# Redesigning a minibinder for a bacterial DUF5619 domain-containing protein

Target, a bacterial DUF5619 domain-containing protein: MKEIFVTVDGMALDFDTARDIARTLALKMNPHTDEMAWFNRRANQFSPSGIMCRFGDTPGWEQYGKTHGGQRKISVNSGEYVFIFT

Starting binder: NSKFYIKIAKRRVTGERDGKPVEVEATLEVYVDKNGEPKVYIPIDVKPLTPNATPEDVIEVLEKLMDEVDEEEIEKHAEEAVKEAEEEEEEN

Computed backbone of the complex, before any changes:
């Protein structure tokens, strides 16, 4: 899985904006990509819901991405928002 | 140093909004870090240089920056760098 780290300095981001940024990057790399998982640190929310919170040292949303064909992990502003795509 | 850089790119979007200049700059790096987990890392730093820059301007510069990325070429160079690091560990 490739790890992409986006830092936007000097502009406040919300979840929807961070998601648009991540989707833009993922679609440029693979036009057929799908978003599989995400984490919103500030809101302490993640997707998919109803999975285990952790698998050892790995968050459940991240483990889900790894086991279901995730190819790209896009972290926005030091992991405030994280998205996993195919 | 543990980082092996494959690519470094910079793009800038310039324009005008309501008679005021708009400018956003972004830098992309691609490297393999041989320390810890040897894999590909792609840091992207975006700097809105004018106060009137919007998320749409950020998306525009990122689209231009990603036109610089040839994923197949990067993967080939990255695989060679990771393989070389693993072979050095086996020899030691």
């Amino acid at each position: 899985m490739k790890e992409i780290f986006v830092t936007v300095d000097g502009m406040a981001l919300d979840f929807d904006t961070a998601r648009d940024i991540a989707r833009t990057l993922a679609l440029k790399m693979n036009p057929h990509t799908d978003e599989m998982a995400w984490f919103n640190r500030r809101a302490n929310q993640f997707s998919p819901s109803g999975i285990m919170c952790r698998f050892g040292d790995t968050p459940g949303w991240e483990q889900y991405g790894k086991t279901h064909g995730g190819q790209r992990k896009i972290s926005v502003n030091s992991g405030e928002y994280v998205f996993i795509f195919t | 140093n543990s980082k092996f850089y494959i690519k470094i790119a910079k793009r800038r979007v310039t324009g005008e909004r309501d008679g005021k200049p708009v400018e956003v700059e972004a830098t992309l790096e691609v490297y393999v870090d041989k320390n810890g987990e040897p894999k590909v890392y792609i840091p992207i730093d975006v700097k809105p240089l004018t106060p009137n820059a919007t998320p749409e301007d950020v998306i525009e510069v990122l689209e231009k920056l990603m036109d610089e990325v040839d994923e197949e070429e990067i993967e080939k160079h990255a695989e060679e760098a990771v393989k070389e690091a693993e072979e050095e560990e086996e020899e030691n």

Every structure and binding outcome here was computed, and none was measured.

## 1. Pro48→Ile + Glu71→Gln

Binder Pro48 rested against target Val8 and Met11, while Glu71 touched target Met29 and formed a salt bridge with Arg72. After these replacements, predicted affinity was higher, and this variant became the template, the best design so far.

Gln71 lost the salt bridge, but Ile48 covered target Val8 through Met11 and hydrogen-bonded to the Asp9 backbone. Unlike proline, isoleucine has a backbone NH to donate, which probably helped extend the pairing between strands.

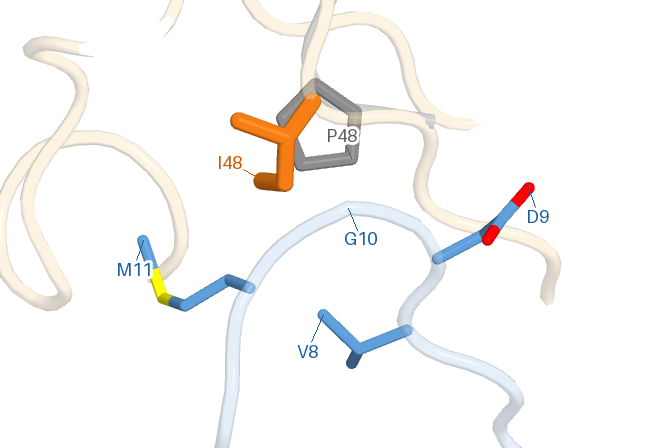
Pro48→Ile, with the old side chain gray, the new one orange, and target Val8 through Met11 blue. Each close-up shows one of several predicted models, with close polar atoms joined by dashes; the description keeps to bonds found in a majority of the models.

## 2. His77→Ala + Glu89→Ala

Both binder residues lay in the second helix without lasting target contacts. Predicted binding held about steady, and the template stayed. Neither alanine engaged the target either.

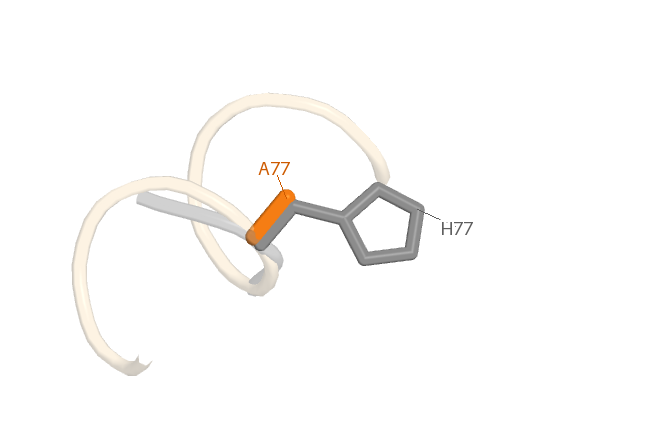
His77→Ala, with no target residue nearby.

## 3. Tyr5→Thr + Glu37→Lys

Neither binder Tyr5, in the first strand, nor Glu37, in a loop, consistently touched the target. Modelled recognition was poorer. The new residues also stayed clear, so the contacts did not explain the decline.

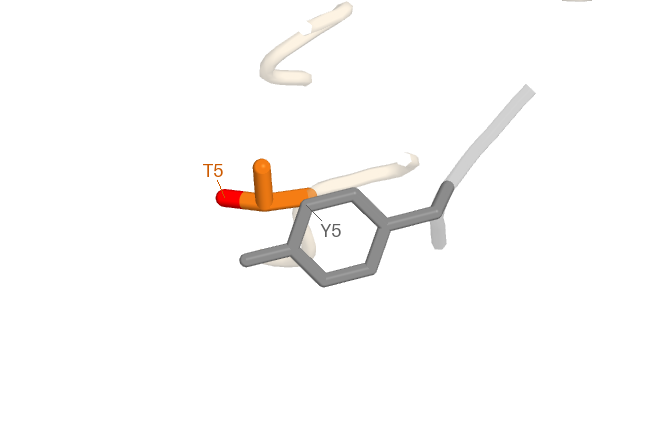
Tyr5→Thr, overlaid, with no target residue nearby.

## 4. Pro43→Ala + Asp70→Ser

Binder Pro43 grazed target Phe5, and Asp70 sat in an unengaged loop. With these replacements, predicted affinity fell. Binder Lys39 lost its salt bridge to target Glu3, and Ile44 left target Ile4, although other contacts formed. Proline's rigidity may have helped position the binding strand.

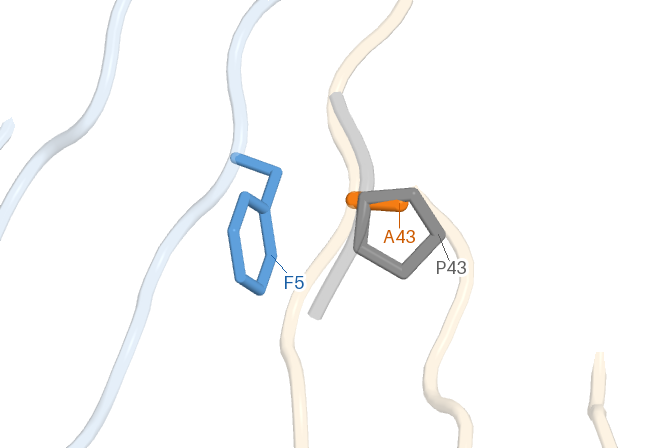
Pro43→Ala beside target Phe5.

## 5. Ile44→Thr + Ile48→Phe

Binder Ile44 nestled against target Ile4, Val6 and Leu25, with backbone bonds to Phe5 and Thr7. Ile48 covered target Val8 through Met11. In predicted binding, this was a large step backward.

The binder shifted, Thr44 kept only its bond to target Phe5, and Phe48 moved to target Val6 and Val8. A smaller, polar side chain plus a bulky ring probably suited the original strand alignment poorly.

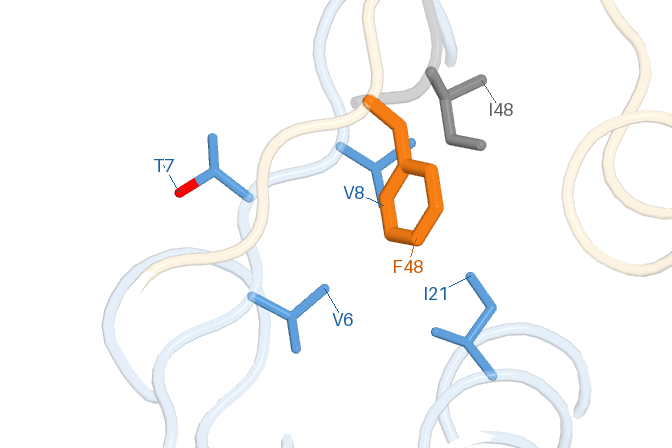
Ile48→Phe, overlaid, near target Val6, Thr7, Val8 and Ile21.

## 6. Pro43→Asp + Val46→Phe + Ile48→Gln + Glu75→Lys

Binder Pro43 brushed target Phe5, Val46 and Ile48 flanked target Val8, and Glu75 paired with target Lys2. The variant was expected to bind much less tightly.

The binder moved, with Phe46 taking over target Gly10 and Met11 while Gln48 and Lys75 disengaged. Lost hydrophobic contact and the charge reversal were both plausible causes.

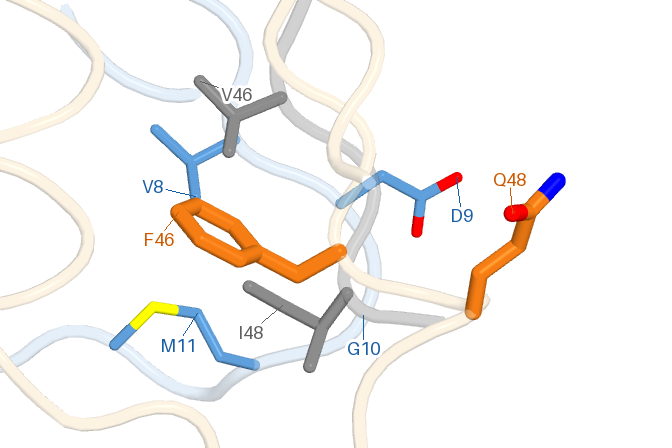
Val46→Phe + Ile48→Gln, overlaid, near target Val8 through Met11.

## 7. Ile42→Lys + Ile44→Ala

Both binder isoleucines leaned on target Ile4 and hydrogen-bonded to the Phe5 backbone. Afterward, predicted affinity was far lower. Lys42 only skimmed target Phe5, and Ala44 retained just its backbone bond to Thr7. A charged side chain and a lone methyl were likely poor cover for this hydrophobic patch.

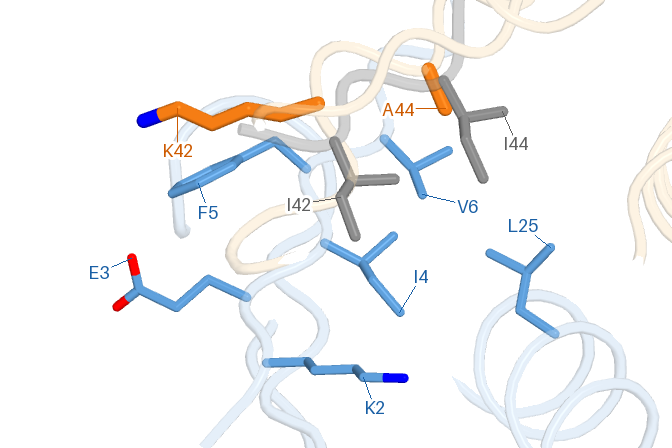
Ile42→Lys + Ile44→Ala near target Ile4, Phe5, Val6 and Leu25.

## 8. Ile44→Tyr + Ile48→Asp

These binder isoleucines reached target Leu25 and Met11, respectively. Predicted binding deteriorated sharply, and no reliable bound arrangement emerged. Tyrosine may have crowded its site, while aspartate would have brought charge to a nonpolar surface.

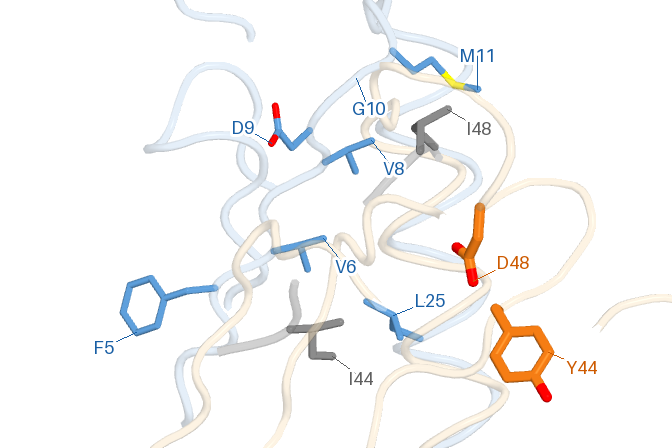
Ile44→Tyr + Ile48→Asp, laid onto the template's pose, near target Val6, Val8, Met11 and Leu25.

## 9. Glu37→Lys + Glu68→Met

Neither binder glutamate, one in a loop and one in the first helix, held a target contact. Modelled recognition was better, and this became the template.

No new contacts accounted for the gain. Since Glu37→Lys also appeared in variant 3, Tyr5→Thr became the likelier cause of that decline.

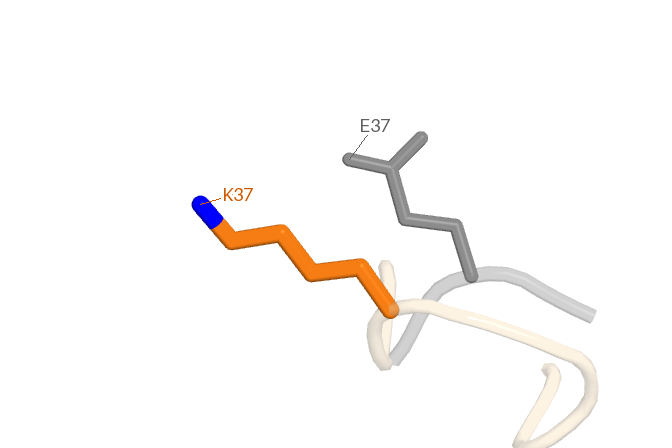
Glu37→Lys, with no target residue nearby.

## 10. Ile44→Leu + Leu62→Asp

Binder Ile44 and Leu62 converged on target Leu25, with Leu62 also touching Ile21. Predicted affinity fell steeply, leaving no dependable pose. Burying aspartate against the target's hydrophobic helix face would probably be costly, though Leu44 may have contributed.

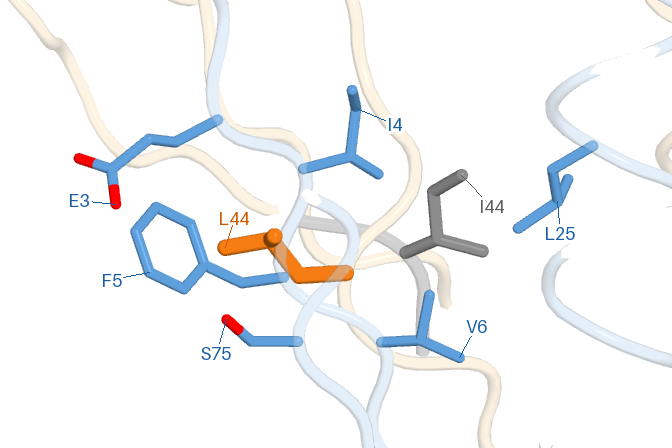
Ile44→Leu, laid onto the template's pose, near target Ile4, Phe5, Val6 and Leu25.

## 11. Ile44→Leu + Ile48→Leu

Binder Ile44 touched target Ile4 and Leu25, and Ile48 spanned target Val8 through Met11. This pair was a major setback for predicted binding.

The backbone bonds survived, but Leu44 traded target Ile4 for Val6, and Leu48 lost side-chain contact with target Val8 and Asp9. Shape apparently mattered beyond hydrophobicity: isoleucine branches next to the backbone, which favors strands.

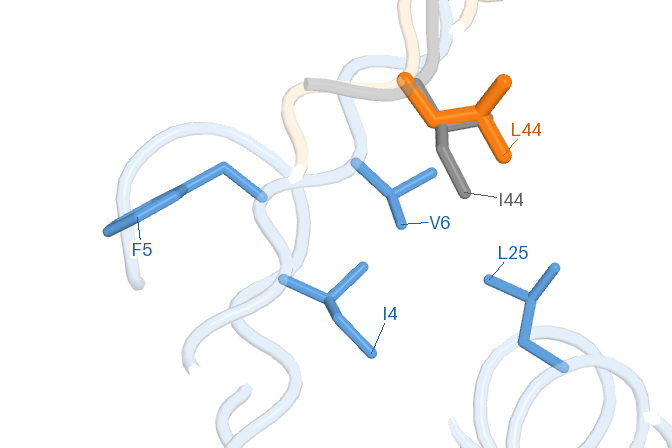
Ile44→Leu near target Ile4, Phe5, Val6 and Leu25.

## 12. Ile48→Lys + Glu75→Asp

Binder Ile48 held the target's strand end, and Glu75 formed a salt bridge with target Lys2. The variant was expected to bind far more weakly.

Lys48 disengaged, the shorter Asp75 hardly reached target Lys2, and binder Ile42 and Ile44 both lost target Ile4. As with glutamine, a polar residue at 48 may have unsettled the whole strand.

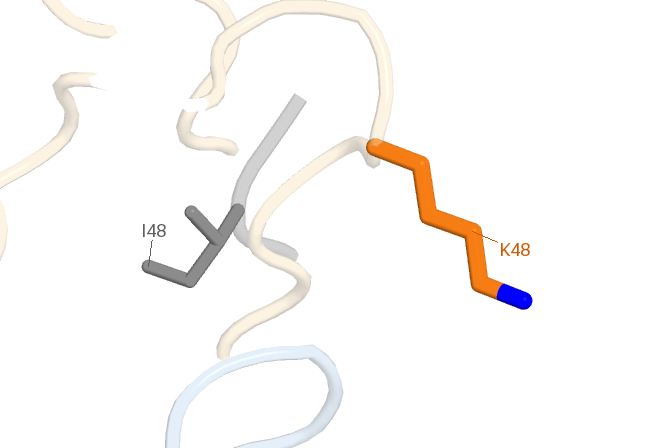
Ile48→Lys, overlaid, with no target residue nearby.

## 13. Ile42→Gln + Asp45→Glu + Ala53→Asp + Leu62→Phe

Binder Ile42 contacted target Lys2, Ile4 and Phe5, and Leu62 met target Ile21 and Leu25. Asp45 and Ala53 grazed target Thr7 and Met11, respectively. Predicted affinity ended up much lower.

The binder shifted, Gln42 lost its hold, and Phe62 exchanged target Ile21 for Thr24. Polarity at 42 or bulk at 62 could have been responsible.

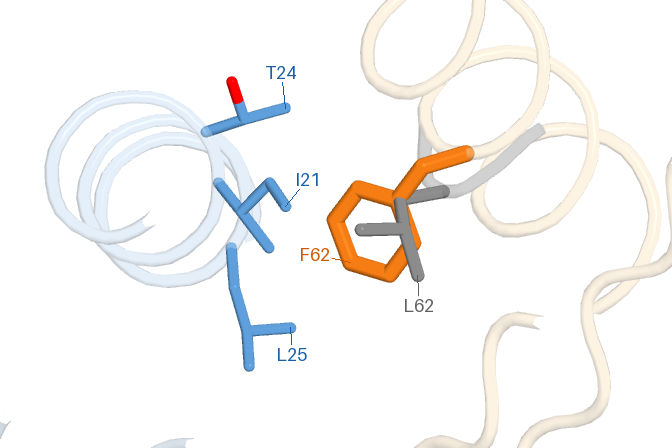
Leu62→Phe near target Ile21, Thr24 and Leu25.

## 14. Ile44→Met + Gln71→Asn

Binder Ile44 bridged target Ile4 and Leu25, while Gln71 lay against target Met29. Predicted binding worsened greatly, with no trustworthy pose. Flexible methionine perhaps failed to reproduce isoleucine's fit, although the shorter Asn71 could share the blame.

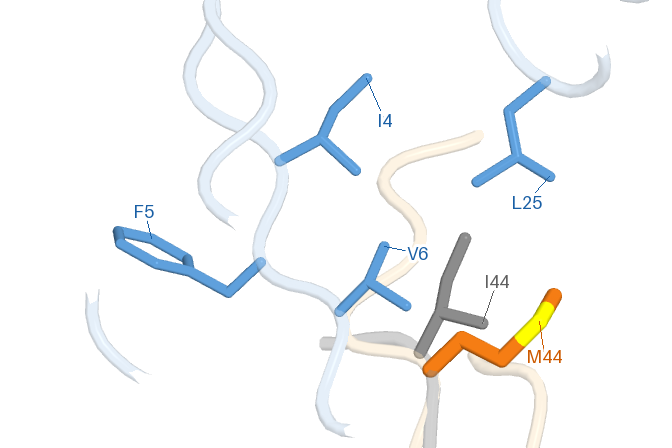
Ile44→Met near target Ile4, Phe5, Val6 and Leu25.

## 15. Arg11→Lys + Thr27→Val + Gln71→Met + Glu89→Ala

Of these binder residues, only Gln71 steadily touched the target, at Met29. Modelled recognition improved, making this the template.

Met71 kept that contact, plausibly as a better nonpolar partner, while Val27 may have stabilized the binder's second strand. Neither effect was isolated. The gain came despite binder Glu75 losing its salt bridge to target Lys2.

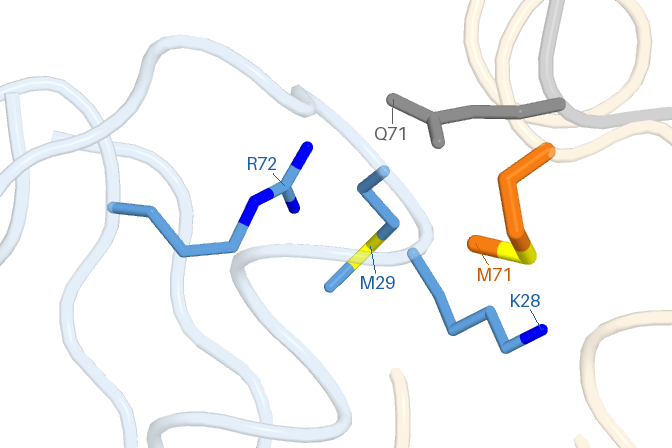
Gln71→Met near target Lys28, Met29 and Arg72.

## 16. Tyr41→Lys + Asp45→Pro

Binder Tyr41 and Asp45 lightly touched target Phe5 and Thr7, respectively. Predicted affinity dropped sharply. Lys41 still brushed Phe5, while Pro45 made no lasting contact. These small changes explained little, but proline could have distorted the strand between binder Ile44 and Val46.

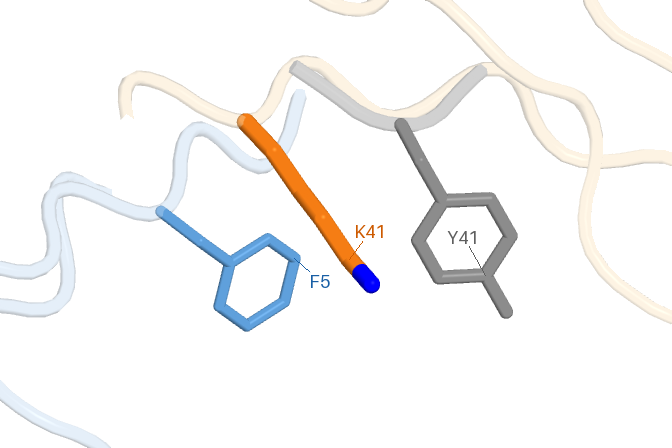
Tyr41→Lys, overlaid, beside target Phe5.

## What the target wants

Variant 15 was the best overall, predicted to bind far better than the start. It carried Arg11→Lys + Thr27→Val + Glu37→Lys + Pro48→Ile + Glu68→Met + Glu71→Met + Glu89→Ala.

Final binder: NSKFYIKIAKKRVTGERDGKPVEVEAVLEVYVDKNGKPKVYIPIDVKILTPNATPEDVIEVLEKLMDMVDMEEIEKHAEEAVKEAEEEAEEN

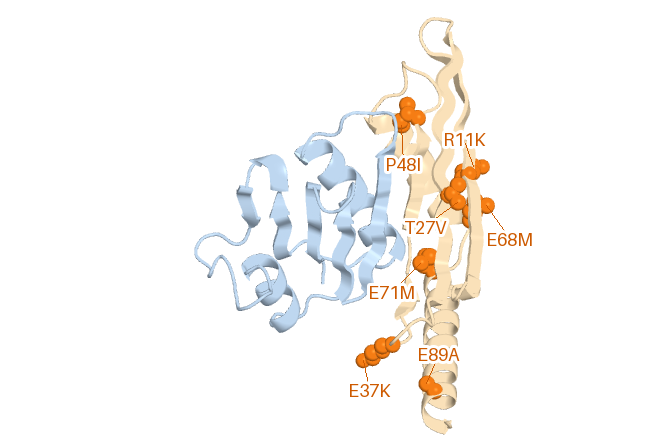
The final complex, with the target pale blue, the binder pale orange, and changed side chains as orange spheres.

The predictions favor a binder strand that pairs with the target backbone at Phe5, Thr7 and Asp9. Binder Ile42, Ile44, Val46 and Ile48 supply branched hydrophobic side chains that cover target Ile4, Val8, Met11 and Leu25. Every variant that replaced Ile44 or Ile48 was predicted to be far worse, though none changed either alone.

Alongside, the models favor a nonpolar helix face, with binder Pro55, Val58, Ile59, Leu62 and Met66 following the target from Met11 past Ile21 and Leu25 to Met29, where Met71 joins them. At the rim, acidic binder Asp67 and Glu75 meet target Lys28 and Arg72, although individual salt bridges proved expendable.

The predictions argue against polar, charged or aromatic replacements at binder positions 42, 44, 46, 48 and 62, against proline at 45, and against treating leucine as interchangeable with isoleucine along the binding strand.